Engineer: A phenylalanine juts from a helix of our target, a nitrogen fixation protein from Saprospirales, or possibly one domain of it.

The target is: MDNKKMCPSAPLKKGYSVFGKFIDGKLEYYDEIITIDSEMLDTVKRENVRTTMPCVSKGCGNWSGDKCTVPDQMNFFLTPIEDESQFENCPLRKSCRWFFQDGIKACGICPLIETKLFGT

The starting minibinder is: GPKHLALEAGHDGHFYLVNKESGEELRMTPSEFRELAEFYRELERRGIERMTDDEVMAEVRAFLREVRARRAAQ

Predicted complex (target, then binder):
């Protein structure tokens, strides 16, 4: 049985959470995971925050066999950030599905999804 | 260069190239996304820094149409 893990790429929805914000295109982690409430929905844009929700495993379209396939798929496209100091303070890491599967390497692609495909 | 484009991984198992300014989305399967990675390398070689958001979206849109046409012929 796979213990409950967290997806680091969730919709911006009341009851889910944020764990970071994008400042000048770079992901800055909060000290803690913050639940999305109605006030946040009114004031925050999806592209300005990094979100999380429980990993649903088999219920997710990205699930195949015994793993989430997003990190592998993104590695075909994205070159991971190699400077680990840029993601050392992630509050989600201990429960993160992607970190559980691929270790710190997955943390190097996380900031590049949703906001930084082209241009900087 | 492009300033408002983002790559999104959908929970439906698809990937999206999104123009955050216009709201345009190009939806692609994992297989199409992998082919896009090669095409993106070609755009880099051609000077993507000299392209606008709309020009990149147009190139990717045309690329996806070509991929889909090729697969339909197989």
């Amino acid at each position: 049985m796979d213990n409950k893990k967290m997806c680091p790429s969730a919709p911006l929805k009341k009851g889910y959470s944020v764990f970071g914000k994008f400042i000048d295109g770079k992901l800055e982690y909060y000290d803690e995971i913050i639940t999305i409430d109605s006030e946040m929905l009114d004031t925050v844009k999806r592209e300005n925050v990094r979100t999380t929700m429980p990993c649903v495993s088999k219920g997710c379209g990205n699930w195949s066999g015994d793993k989430c396939t997003v990190p592998d798929q993104m590695n075909f496209f994205l070159t991971p950030i190699e400077d680990e100091s840029q993601f050392e303070n992630c509050p989600l890491r201990k429960s993160c599905r992607w970190f559980f599967q691929d270790g710190i390497k997955a943390c190097g692609i996380c900031p590049l999804i949703e906001t930084k495909l082209f241009g900087t | 260069g492009p300033k408002h484009l983002a790559l999104e991984a959908g929970h439906d198992g698809h990937f999206y190239l999104v123009n955050k300014e216009s709201g345009e989305e190009l939806r692609m399967t994992p297989s199409e996304f992998r082919e896009l990675a090669e095409f993106y390398r070609e755009l880099e070689r051609r000077g993507i820094e000299r392209m606008t958001d709309d020009e990149v979206m147009a190139e990717v849109r045309a690329f996806l149409r070509e991929v889909r046409a090729r697969r339909a012929a197989q």

Analyst: That is the target's Phe77. Every structure and outcome here is computed, with nothing measured. Changed residues are always the binder's, and those they touch are the target's.

Engineer: Arg41 hydrogen-bonds to Phe76's backbone, and Val56 rests on Phe118. Do methionine in place of Arg41 and aspartate in place of Val56 improve the fit?

Analyst: No, predicted binding worsens, and no reliable pose emerges. Losing that bond or putting charge against a ring could be responsible.

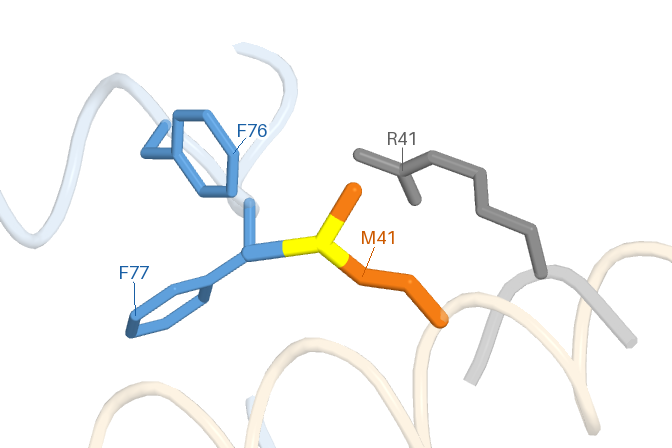
Methionine in place of Arg41 near target Phe76 and Phe77, with the old side chain gray, the new orange and the target blue. Dashes in these pictures mark polar contacts in a single prediction; only those that persist from model to model count as bonds in the text.

Engineer: Ala37 touches Phe77, and Tyr40 touches Phe77 and Phe118. Is a variant with proline in place of Ala37 and lysine in place of Tyr40 stronger or weaker?

Analyst: Weaker, by prediction, with its placement uncertain. Proline probably disrupts the binder's helix, while lysine removes aromatic packing.

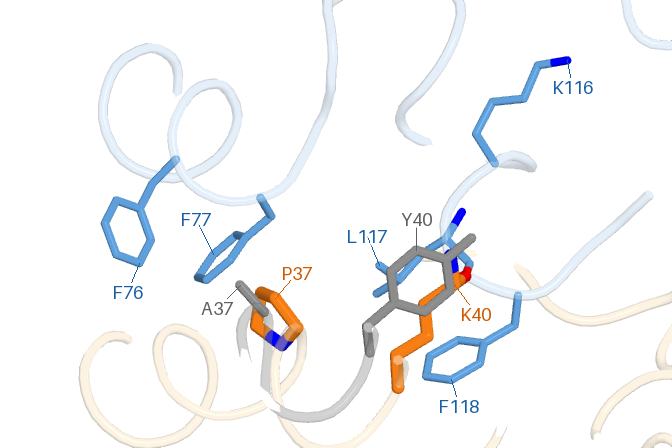
Proline at 37 and lysine at 40, near target Phe76, Phe77 and Phe118.

Engineer: Phe33 lies against Gln73, Met74 and Phe77. Do histidine in place of Phe33 and glutamate in place of Arg41 push affinity up or down?

Analyst: Down, in the model, which finds no convincing pose. Histidine may be too polar for this greasy patch, though glutamate could contribute.

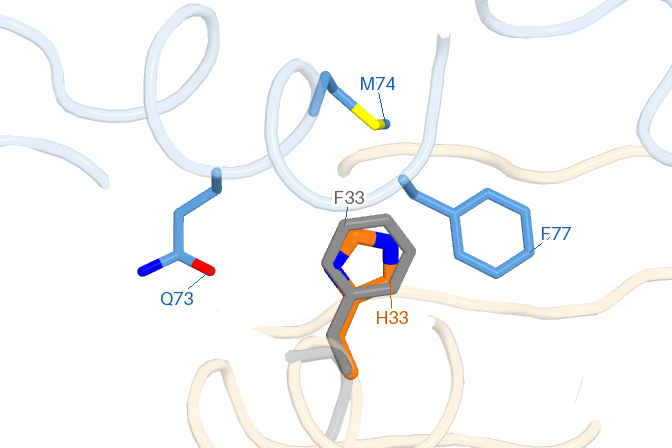
Histidine at 33, near target Gln73, Met74 and Phe77.

Engineer: Leu7 contacts Met74, Phe77, Leu78 and Leu117, and its backbone bonds to Glu114. Do phenylalanine in place of Leu7 and tyrosine in place of Phe33 improve complementarity?

Analyst: No, computed binding worsens, and the pose is unresolved. Both side chains grow, perhaps crowding Met74 and Phe77.

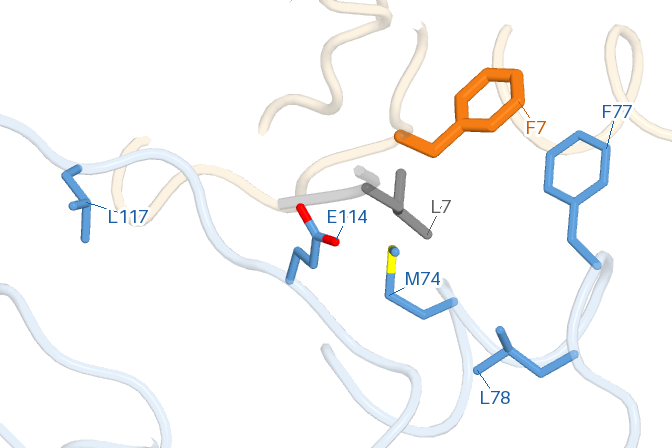
Phenylalanine at 7, near target Met74, Phe77, Leu78 and Leu117.

Engineer: Ala6 touches Glu114. His11 bonds to the Ser9 and Gly61 backbones and touches Met53 and Cys60. Arg34 bonds to Gln73 and touches Phe76. Is the candidate stronger or weaker with lysine in place of Ala6, methionine in place of His11, glutamine in place of Phe33 and glutamate in place of Arg34?

Analyst: Weaker, the prediction suggests, without a dependable pose. Hydrogen-bonding groups and a hydrophobic ring go together, so no single cause stands out.

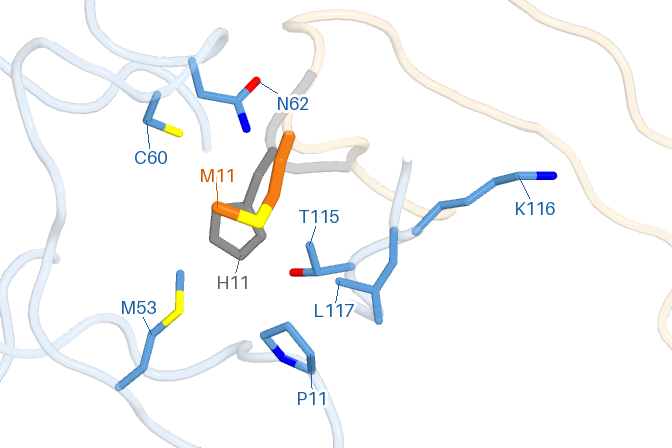
Methionine at 11, near target Pro11, Met53 and Cys60.

Engineer: Glu8 rests against Glu114. Which way do histidine in place of Glu8 and alanine in place of Arg41 move affinity?

Analyst: Neither direction, it seems from the prediction. His8 hydrogen-bonds to Arg46 and Glu114, while Ala41 makes no lasting contact. Arg41 may be dispensable, or the histidine may offset its loss. The starting design remains the running best.

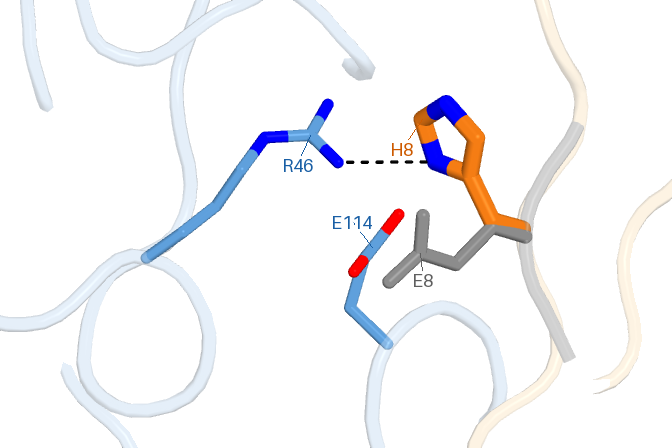
Histidine at 8, with target Arg46 and Glu114.

Engineer: Do proline in place of Arg34 and arginine in place of Tyr40 improve the fit along Gln73, Phe76 and Phe77?

Analyst: No, modelled binding worsens, with no settled pose. Again, proline enters a helix and charge replaces a ring, and either might hurt.

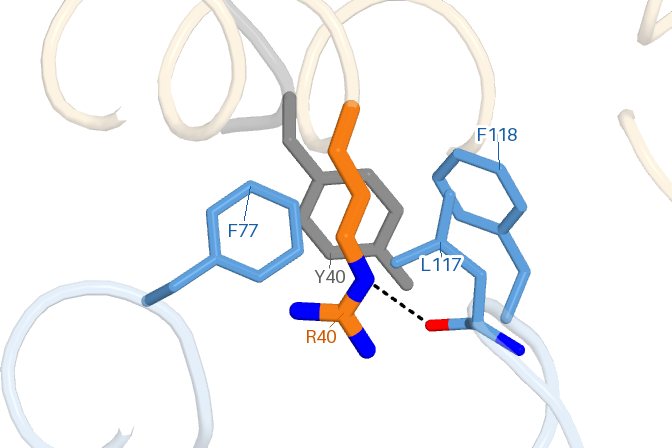
Arginine at 40, near target Phe77, Leu117 and Phe118.

Engineer: On that same target helix, would tyrosine in place of Phe33 and phenylalanine in place of Arg34 be stronger or weaker?

Analyst: Weaker, as computed, and the binder cannot be placed confidently. Both tyrosine variants lose, hinting that a hydroxyl suits 33 poorly, but Phe34 also cannot keep arginine's bond to Gln73.

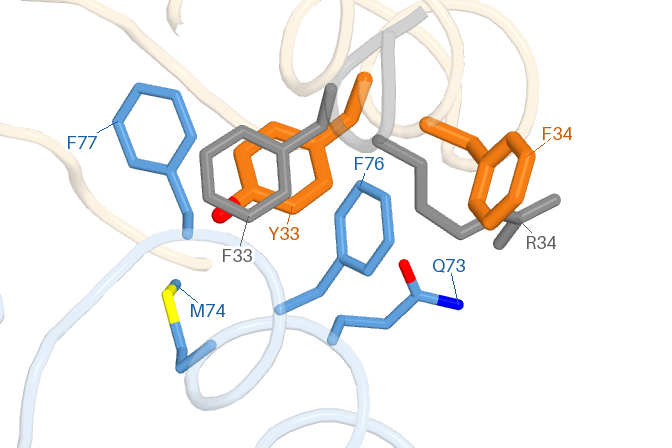
Tyrosine at 33 and phenylalanine at 34, near target Gln73, Met74, Phe76 and Phe77.

Engineer: Glu8 meets Glu114, and Ala9 touches only Val70. What's your opinion of leucine in place of Glu8 and histidine in place of Ala9: affinity up or down?

Analyst: Up, by prediction, and both carry into the running best. Leu8 lies along Glu114, Thr115 and Lys116. His9 hydrogen-bonds to the target's Ser9, touches Val70, Met74, Ile113 and Thr115, and pairs backbones with Glu114 and Lys116. Leu7's backbone bond and some Phe118 contacts go, but filling space and removing an acid beside Glu114 probably outweigh that.

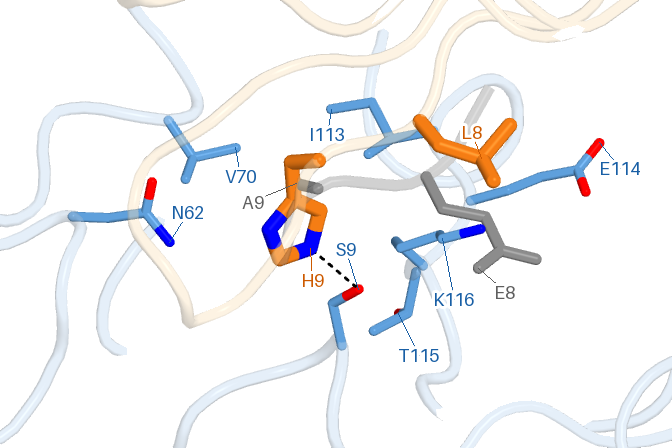
Leucine at 8 and histidine at 9, with target Ser9, Val70, Glu114, Thr115 and Lys116.

Engineer: Leu36, like Phe33, touches Phe77. Do leucine in place of Phe33 and phenylalanine in place of Leu36 improve complementarity?

Analyst: Yes, predicted binding improves greatly, and this becomes the running best. Leu33 keeps Gln73 and Phe77 but leaves Met74, and Phe36 meets Phe77. His9 gains a bond to Thr115, while Arg34 leaves Phe76. Moving the ring may seat the helix better, though the contacts hardly explain so large a gain.

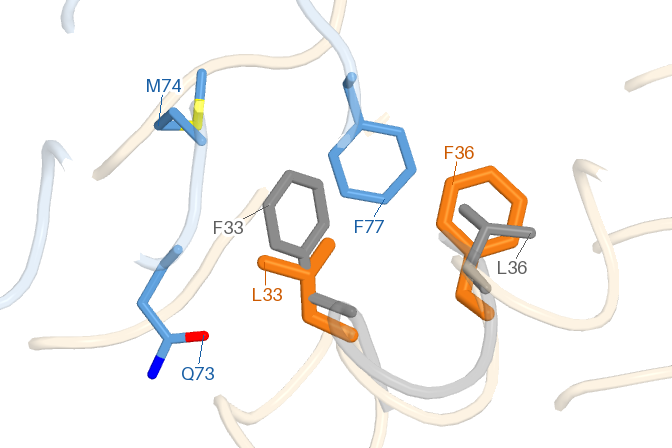
Leucine at 33 and phenylalanine at 36, with target Gln73, Met74 and Phe77.

Engineer: Phe15 covers Gln73 and Met74. Would aspartate in place of Phe15 and proline in place of Leu33 be stronger or weaker?

Analyst: Far weaker in the model, with no trustworthy pose. Charge beside Met74 and proline in the helix are both plausible causes.

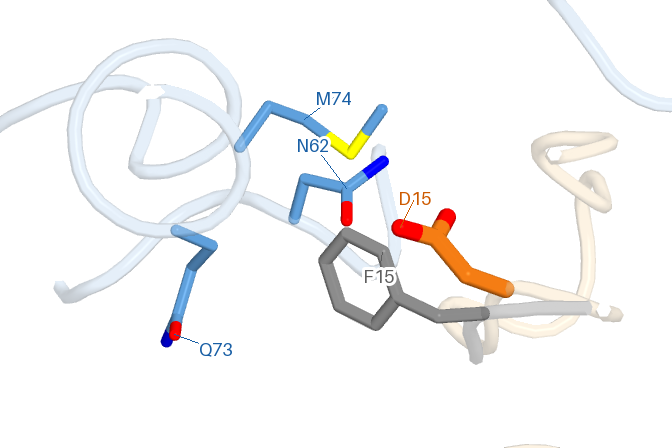
Aspartate at 15, laid onto the earlier design's pose near target Asn62, Gln73 and Met74.

Engineer: Leu7 now touches Met74 and Phe77, Tyr16 touches Lys116 and Phe118, and Ser22 has no regular partner. Take isoleucine in place of Leu7, tyrosine in place of Phe15, phenylalanine in place of Tyr16 and threonine in place of Ser22. Up or down?

Analyst: Up, for computed affinity, and all four join the running best. Ile7 and Tyr15 keep their partners, Phe16 keeps only Lys116, and Thr22 stays clear. His11 trades Ser9 and Met53 for Ala10 and bonds to Thr115 and Lys116's backbone. That shift may help, but no one change can take credit.

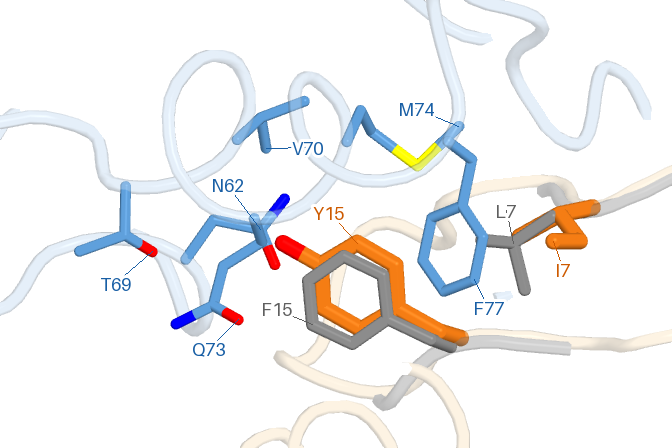
Isoleucine at 7 and tyrosine at 15, with target Gln73, Met74 and Phe77.

Engineer: Glu25 forms a salt bridge with Lys116, and Arg41 now rests on Phe76. Is the fit improved by valine in place of Ile7, methionine in place of Phe16, aspartate in place of Glu25 and lysine in place of Arg41?

Analyst: No, predicted binding worsens sharply. Val7 loses Phe77, Met16 and Asp25 lose Lys116, and Lys41 only grazes Phe76. His9 and His11 lose their bonds to Thr115. The smaller side chains probably fall short of their partners.

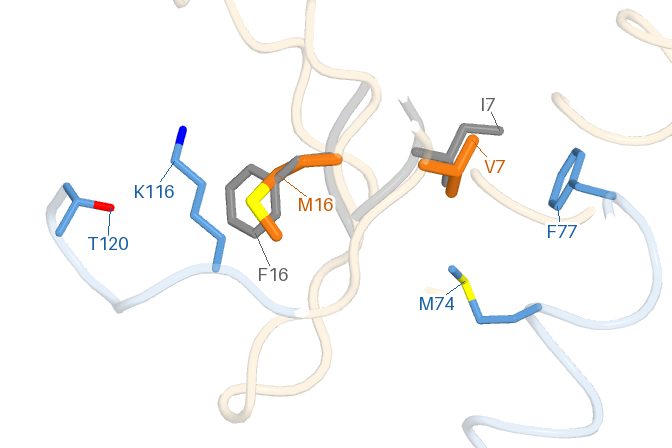
Valine at 7 and methionine at 16, with target Met74, Phe77 and Lys116.

Engineer: Leu8 spans Glu114 to Lys116, and Tyr15 covers Gln73 and Met74. Would tryptophan in place of Leu8 and phenylalanine in place of Tyr15 be stronger or weaker?

Analyst: Much weaker, by prediction. Trp8 bonds to Glu114 but loses Thr115, while Phe15 keeps its partners. His11 returns toward Ser9 and Met53, losing its bonds to Thr115, Lys116 and Thr120. Tryptophan's bulk may disturb this stretch, though the missing hydroxyl could also matter.

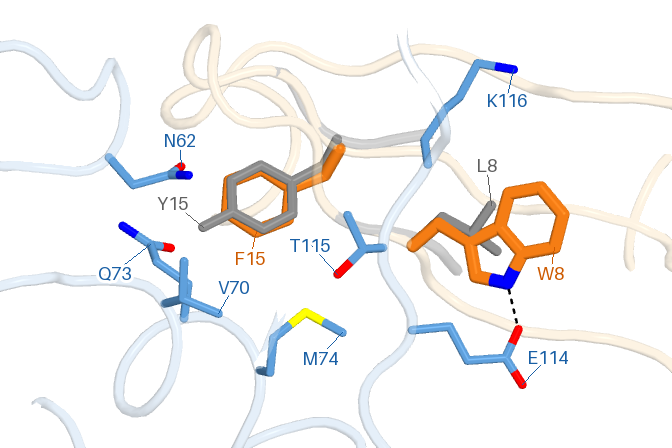
Tryptophan at 8 and phenylalanine at 15, with target Gln73, Met74, Glu114, Thr115 and Lys116.

Engineer: Ala37 now touches Phe76 and Phe77. Do alanine in place of Glu25 and isoleucine in place of Ala37 push affinity up or down?

Analyst: Far down, in the model, and the pose becomes uncertain. Alanine cannot bridge to Lys116, and isoleucine may crowd the rings.

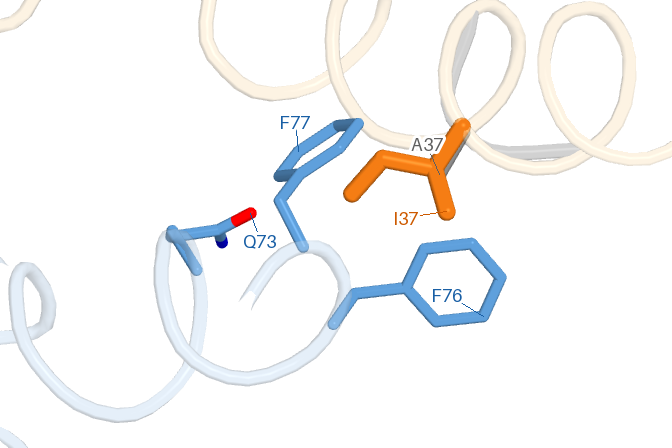
Isoleucine at 37, laid onto the earlier design's pose near target Gln73, Phe76 and Phe77.

Engineer: Asp12 touches Thr120 and pairs backbones with it. Does complementarity improve with glutamate in place of Asp12, lysine in place of Leu33, lysine in place of Ala37 and glutamine in place of Arg41?

Analyst: No, computed binding worsens greatly, leaving no credible pose. I suspect the lysines facing Phe77, though neither is isolated.

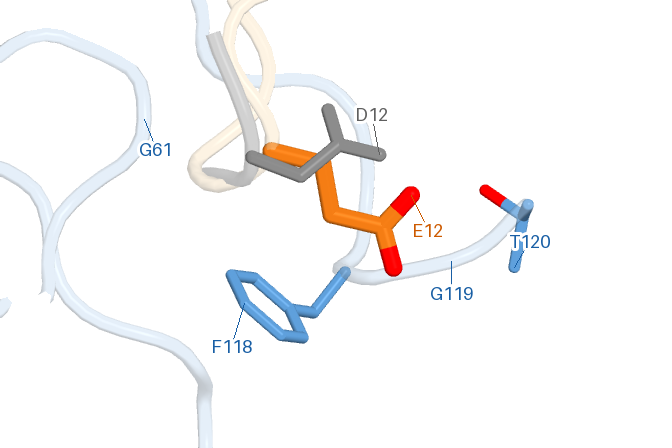
Glutamate at 12, near target Gly61, Phe118 and Thr120.

Engineer: Which design is best overall?

Analyst: The variant that introduces Ile7, Tyr15, Phe16 and Thr22, retaining Leu8, His9, Leu33 and Phe36. Its predicted binding is far better than the start's, with a confidently modelled interface.

Its sequence is: GPKHLAILHGHDGHYFLVNKETGEELRMTPSELREFAEFYRELERRGIERMTDDEVMAEVRAFLREVRARRAAQ

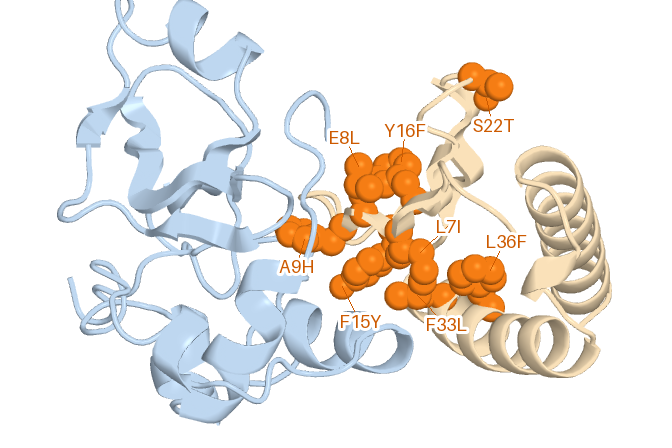
The whole final complex, target pale blue and binder pale orange, with side chains that differ from the start as orange spheres.

Engineer: What does this target want from a binder?

Analyst: The predictions favor fitted hydrophobic side chains around the target's Met74, Phe76 and Phe77: the binder's Ile7, Leu33, Phe36, a small Ala37 and an aromatic at 15. Along the target's Glu114 to Thr120, they favor the binder's Leu8, hydrogen-bonding histidines at 9 and 11, and Phe16 and Glu25 reaching Lys116. They disfavor helix prolines, charge at 15 or facing Phe77, polar groups at 33, and extra bulk at 7, 8 or 37. Since the changes come in groups, each single-position preference remains an inference.